# Nanobody substitutions against a bacterial DUF433 protein

The target was a bacterial DUF433 domain-containing protein.

Target sequence: MKTSVKSVRINDATARDIEQLRRGRRATFSSLASELIAEAAKMRRCPGVVFADGPSGRRARIEGTGIEVWEVIASYLALGKDEKRLKKAYAWLSDRQLLAALGYYRAYPKEMEDLVDANRDMDENIVRERLPFVRRSPR

Starting nanobody, numbered sequentially: QVQLVESGGGLVQAGGSLRLSCAASGFTNRILLMAWYRQAPGKEREWVAAILIATGRTKYADSVKGRFTISRDNAKNTVYLQMNSLKPEDTAVYYCYVLGSGEYWGQGTQVTVSA

All structures and changes in binding described here were computed from predicted interfaces, not measured.

## The edge of CDR2

The first candidate carried R57V. The binder's R57 had lain against target loop residues G66 and I67 and hydrogen-bonded to the G66 backbone, close to the target's R61. The candidate was a better predicted binder and became the running best. The pose shifted, V57 kept only the contact with G66, and binder T55 gained one with target E68. Relief of repulsion between the arginines probably outweighed the lost hydrogen bond.

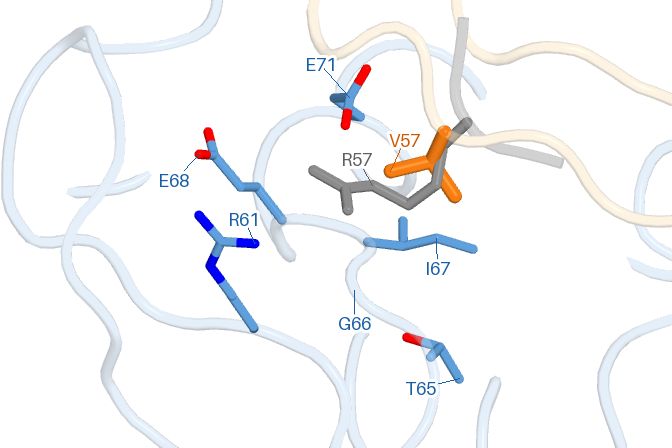
R57V is shown with the old side chain in gray, the new one in orange and target residues, including R61, G66 and I67, in blue. These views use one predicted model apiece and draw its polar contacts as dashes; some don't hold up in repeat predictions, and the text doesn't count them.

## Across the three CDRs

Next came R30K+L52R. In CDR1, R30 had hydrogen-bonded to the backbone of target N119 and R120, while L52 in CDR2 had nestled among target I67, E71, Y90 and W92. Computed binding went down sharply, and no reliable pose emerged. A charged arginine in largely hydrophobic surroundings was the likelier cause, although neither substitution was tested alone.

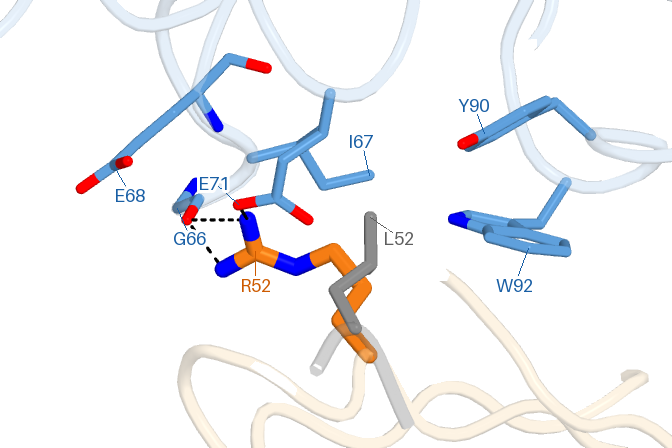
L52R is shown among target I67, E71, Y90 and W92.

F27M+L33F+S101W changed both CDR1 and CDR3. The binder's F27 had had no stable partner, L33 had rested on target Y90 and W92, and S101 had grazed target A78. This candidate was a poorer predicted binder. M27 brushed target M122, F33 added target A89, and W101 spread over target A74, L77, A78, V116 and R120. The contacts grew and so did not explain the decline.

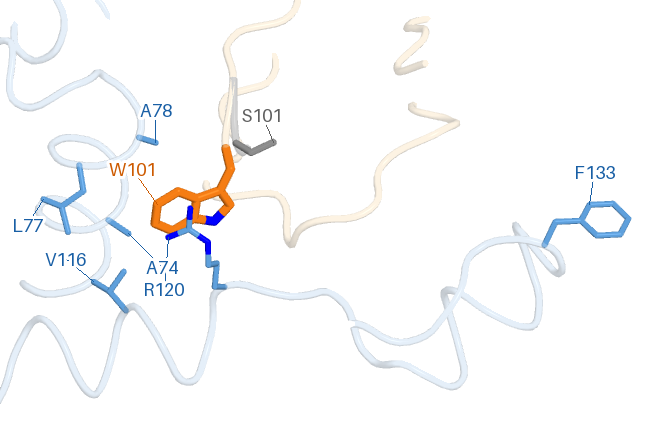
S101W is shown with target A74, L77, A78, V116 and R120.

N29Q+R30Q altered neighbours in CDR1, where N29 had leaned on target R120 and R30 had bonded to the backbone of target N119 and R120. Computed binding went up, and both substitutions were carried forward. In a shifted pose, Q29 had no lasting contact, while Q30 hydrogen-bonded to N119 and lay against target D123. A neutral amide may have suited the vicinity of R120 better than a positive charge, but the gain belonged to the pair.

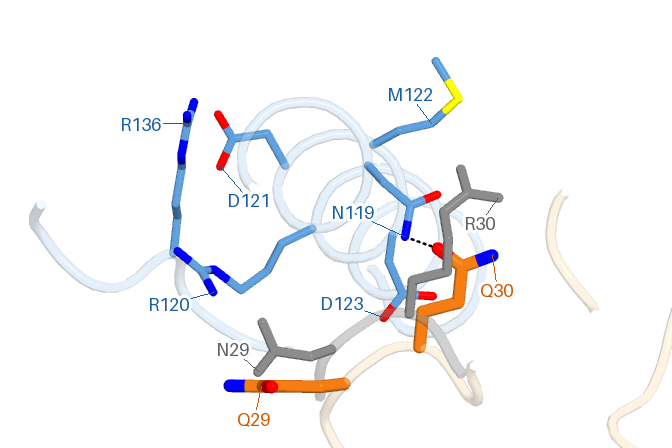
N29Q and R30Q are shown beside the target stretch from N119 to D123.

T55N+K59Q returned to CDR2. The binder's T55 had contacted target E68 and E71 and hydrogen-bonded to the latter, while K59 had bonded to the target's T65 backbone and run alongside T65, I67 and W92. The pair was predicted to be highly damaging. The pose moved, and N55 bonded to E71 and the target's G66 backbone, but Q59 retained only W92 and binder L52 lost E71. Losing the long lysine's hold on the target loop may have contributed.

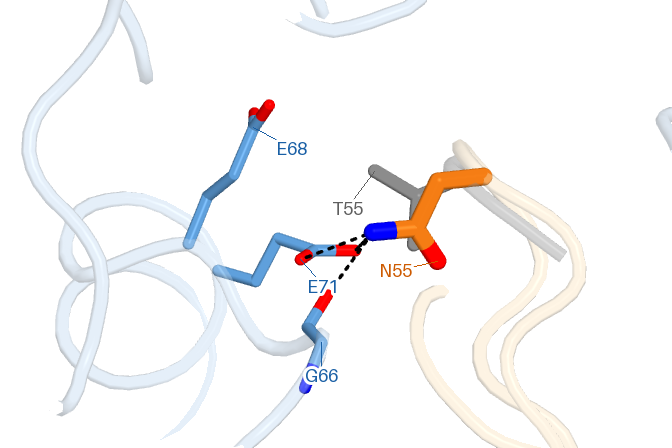
T55N is shown with target G66, E68 and E71.

## Around the target's Y90 and W92

In L33V+L99M, the binder residues replaced were leucines that had touched target Y90 (L33) and target S75 and L79 (L99). Computed binding went down. M99 kept the same partners, but V33 only skimmed S75 and Y90, and binder L52 traded Y90 for target W92. Valine may have been too short to fill the leucine's place.

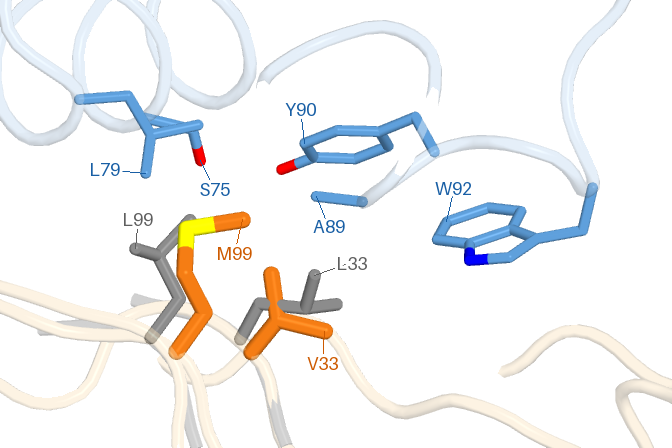
L33V and L99M are shown with target S75, L79, Y90 and W92.

L33I alone exchanged the binder leucine lying against target Y90 for its isomer. The result was a much poorer predicted binder. I33 still met Y90, while binder L52 picked up target W92 and binder K59 stopped packing against target T65. These small changes hardly accounted for so large a loss, but the result suggested that shape mattered here, since isoleucine differs by branching closer to the backbone.

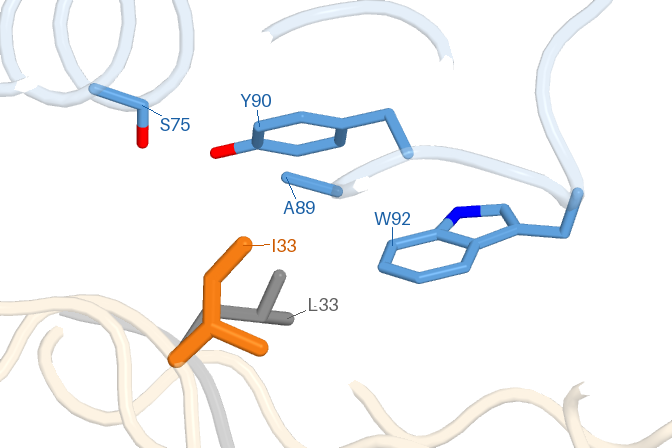
L33I is shown near target S75, A89, Y90 and W92.

L33K put a flexible, charged side chain at that same contact with target Y90. Computed binding fell steeply. K33 hydrogen-bonded to the target's A89 backbone and lay against A89 and W92 instead of Y90. As the pose shifted, binder W47 reached target A91, but L52 lost its packing with target E71, as did K59 with target T65. The new hydrogen bond apparently could not replace leucine's fit.

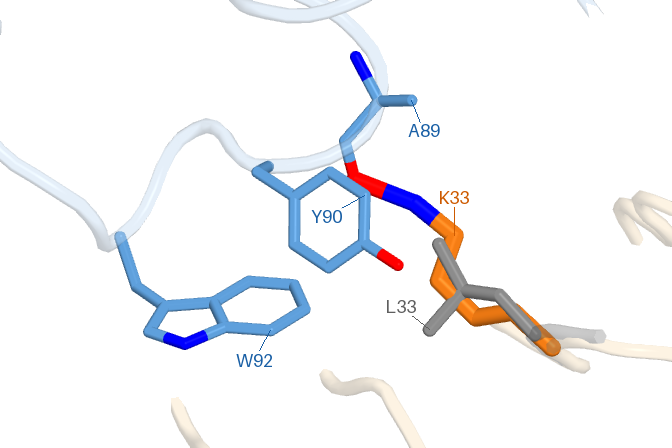
L33K is shown with target A89, Y90 and W92.

L52W enlarged the binder residue that had sat between target I67, E71 and Y90. It was predicted to be severely damaging, and the nanobody could not be placed with confidence. Taken with the earlier arginine candidate, this suggested a site with little room beyond leucine.

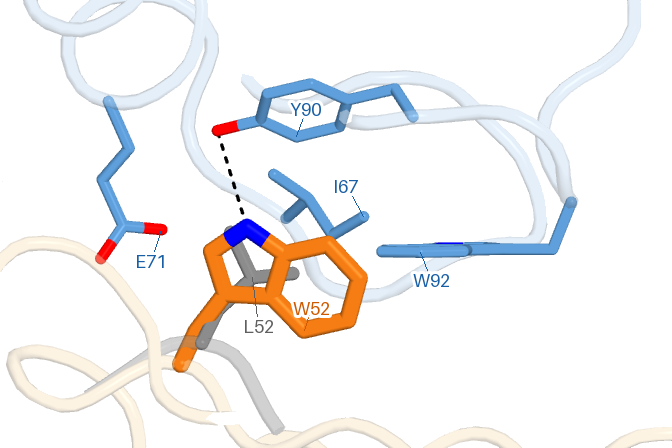
L52W is shown with target I67, E71, Y90 and W92.

L33I+G100A revisited the binder's contact with target Y90 and added a methyl group to a CDR3 glycine that had grazed target A78. This was a poorer predicted binder than the running best. Both new residues kept those contacts, the changes at binder L52 and K59 seen with L33I recurred, and binder Q30 touched target N119 without its hydrogen bond. The loss was smaller than with L33I alone, so G100A may have compensated partly, though the contacts did not show how.

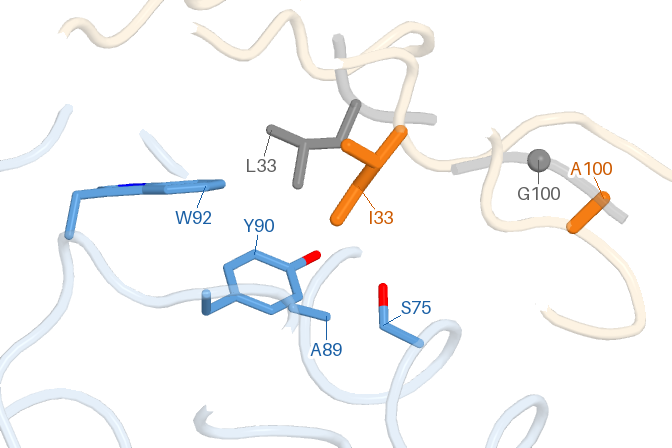
L33I and G100A are shown with target S75, A89, Y90 and W92.

## The target helix from W70 to L79 and its neighbours

Q29N+L32M+G100S restored the original asparagine at binder position 29, where glutamine had had no steady partner. L32 had rested on target A74, and G100 had brushed target A78. The combination was predicted to be advantageous and became the running best. The substituted positions kept their contacts unchanged, but binder I53 gained a backbone hydrogen bond to target E71, A54 settled against E71, and L99 reached target A89. Binder L52, L99 and E103 lost target Y90, S75 and L79, respectively. Closer seating of CDR2 on E71 was a plausible reason, though no single substitution could be credited.

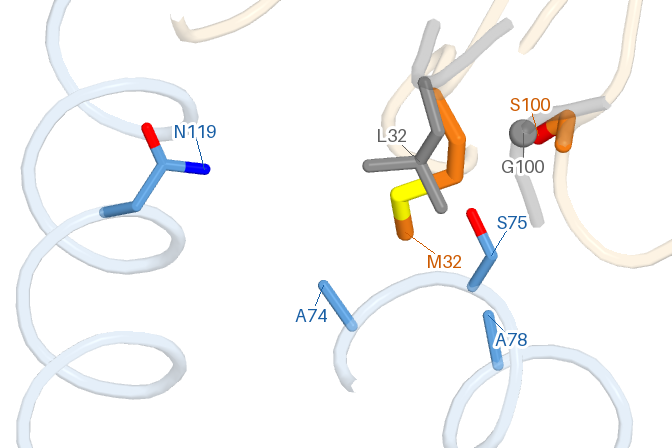
L32M and G100S are shown with target A74, S75, A78 and N119.

With L33Y+L52T+S100T, the binder contacts in play were L33 on target Y90 and W92, L52 on target I67 and E71, and S100 lightly on target A78. Computed binding dropped a long way. Y33 added hydrogen bonds to W92 and the target's A89 backbone, T52 bonded to E71, and T100 still grazed A78. However, binder I53 and A54 lost their backbone bonds to E71, and Q30 left target D123. The new polar contacts seemed to come at the expense of CDR2's seating.

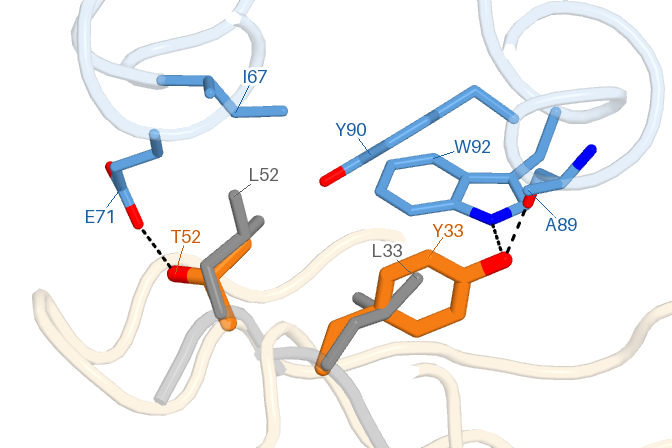
L33Y and L52T are shown with target I67, E71, A89, Y90 and W92.

I53L+L99R replaced binder I53, whose backbone had bonded to target E71, and L99, which had lain against target L79 and A89. It was a far poorer predicted binder, with no trustworthy pose. Arginine probably suited that nonpolar patch badly, especially with target R85 and K88 nearby, but I53L could not be ruled out.

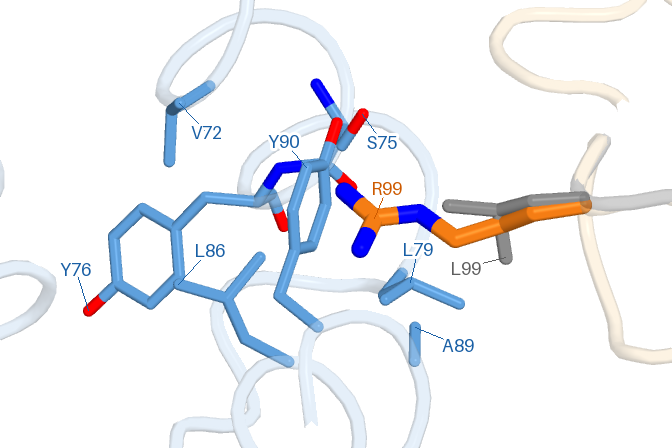
L99R is shown near target S75, L79, L86 and A89, with the variant laid onto the earlier design's pose.

L33Y+A54V+S101F involved every CDR. The binder's L33 had touched target Y90 and W92, A54 had touched target W70 and E71 with a backbone bond to E71, and the S101 backbone had bonded to target R85. The set was predicted to be very damaging. Y33 again bonded to the target's A89 backbone, V54 kept only its packing with E71, and F101 reached target A74, V116, N119 and R120. The pose shifted, taking binder M32 off A74 and L52 off E71. The added bulk may have levered the loops out of position.

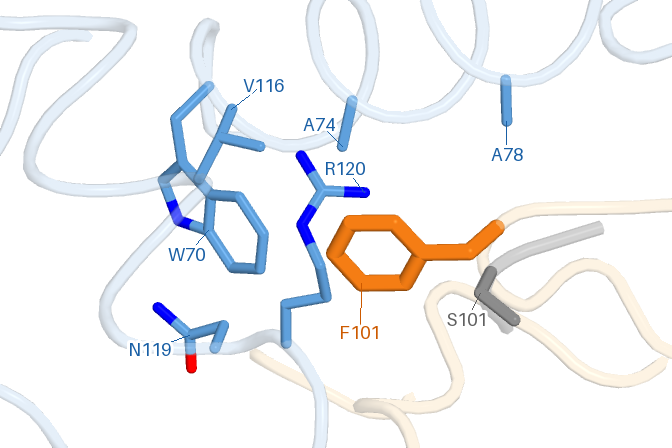
S101F is shown with target A74, V116, N119 and R120, with the old binder laid onto the new pose.

Q30R+M32L put back two starting residues in CDR1, where Q30 had contacted target D123 and M32 target A74. Computed binding went down markedly. R30 met target W70 and N119 and bonded backbone to backbone with R120, while L32 stayed on A74. The pose shifted, and binder I53 and A54 lost their backbone bonds to target E71. CDR1 therefore appeared to influence how CDR2 sat, although the two reversions were not separated.

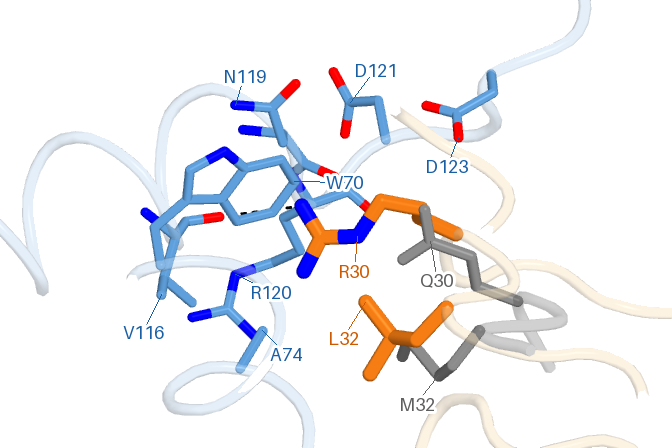
Q30R and M32L are shown with target W70, A74, N119, R120 and D123.

## CDR3 beside the target's R85 and K88

S101K+G102F+E103L rewrote a stretch of CDR3. The S101 backbone had bonded to target R85, G102 had skimmed target L79 and R85, and E103 had formed a salt bridge with target K88. The candidate was a much poorer predicted binder. K101 and F102 made only glancing contacts, and L103 lay against target K88 and A89, with both the salt bridge and the R85 bond gone. Removing an acid and adding a lysine probably ill suited this basic patch.

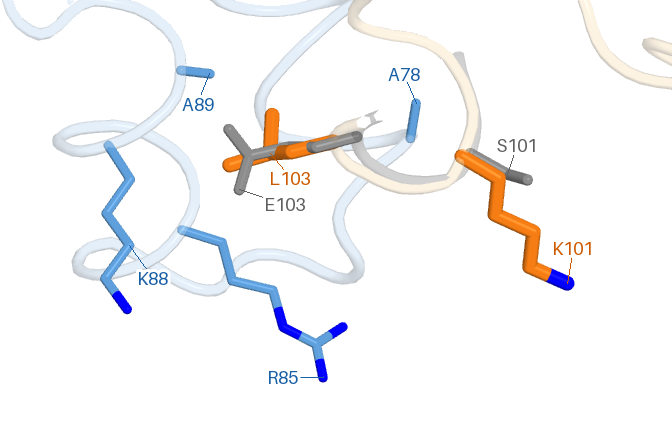
E103L and S101K are shown with target A78, R85, K88 and A89.

## CDR2 between the target's W92 and E71

L33A+A50H shrank binder L33, which had rested on target Y90 and W92, and enlarged binder A50, which had also touched W92. Computed binding fell heavily, and the pose became uncertain. The pair may have left a gap beside the tryptophan in one place while crowding it in another.

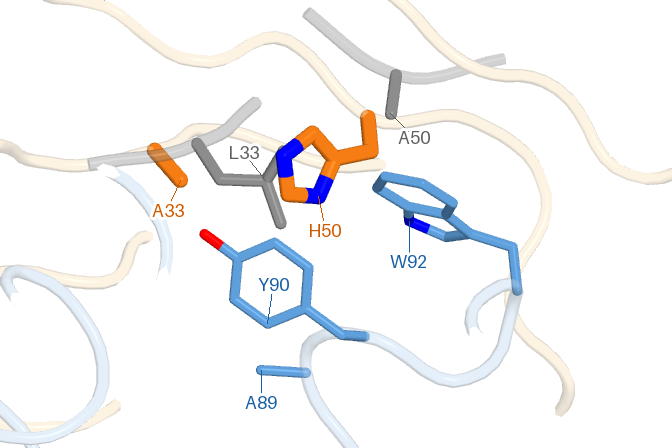
A50H and L33A are shown with target A89, Y90 and W92.

T55S+G102A removed a methyl group from binder T55, which had packed against target E68 and E71 and bonded to E71, and added one to G102, which had grazed target L79 and R85. The pair was predicted to be tolerated, with essentially no change, and was not carried forward. S55 kept the side-chain and backbone bonds to E71, and A102 remained peripheral. Packing was lost at position 55 and between binder A54 and E71, suggesting that the hydrogen bonds mattered more.

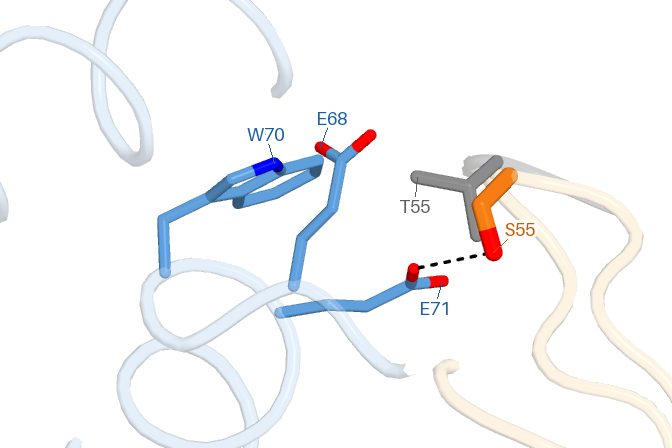
T55S is shown with target E68, W70 and E71.

## The whole interface

The best design overall came from the Q29N+L32M+G100S candidate. It differed from the start by R30Q+L32M+R57V+G100S and was a far better predicted binder, with a confidently modelled interface.

Final sequence: QVQLVESGGGLVQAGGSLRLSCAASGFTNQIMLMAWYRQAPGKEREWVAAILIATGVTKYADSVKGRFTISRDNAKNTVYLQMNSLKPEDTAVYYCYVLSSGEYWGQGTQVTVSA

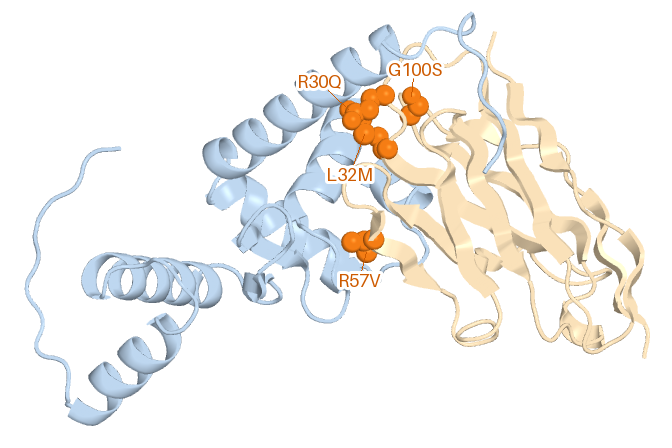
The final complex is shown with the target in pale blue, the binder in pale orange and the side chains that differ from the start as orange spheres.

The predictions favored a closely fitted hydrophobic centre, with binder L33, W47 and A50 around target W92, L33 also on Y90, L52 on I67, and L99 on L79 and A89. Every candidate that replaced one of those leucines lost computed binding, although only L33I, L33K and L52W were tested singly.

Around that centre, they favored a CDR2 backbone hydrogen-bonded to target E71 from positions 53 to 55, with a small residue at 54 and threonine or serine at 55. The best design also kept binder K59 reaching the target's T65 backbone, S101 bonded to target R85, and acidic E103 paired with target K88. Neutral valine was preferred to arginine at binder position 57, while glutamine at 30 and methionine at 32 were supported only in combinations.

The predictions argued against positive charge near the target's basic residues, against extra bulk at binder position 52 and, less certainly, against large side chains at 50, 54 and 101. Above all, they favored preserving the fit on target E71, Y90 and W92 over adding contacts that disturbed it.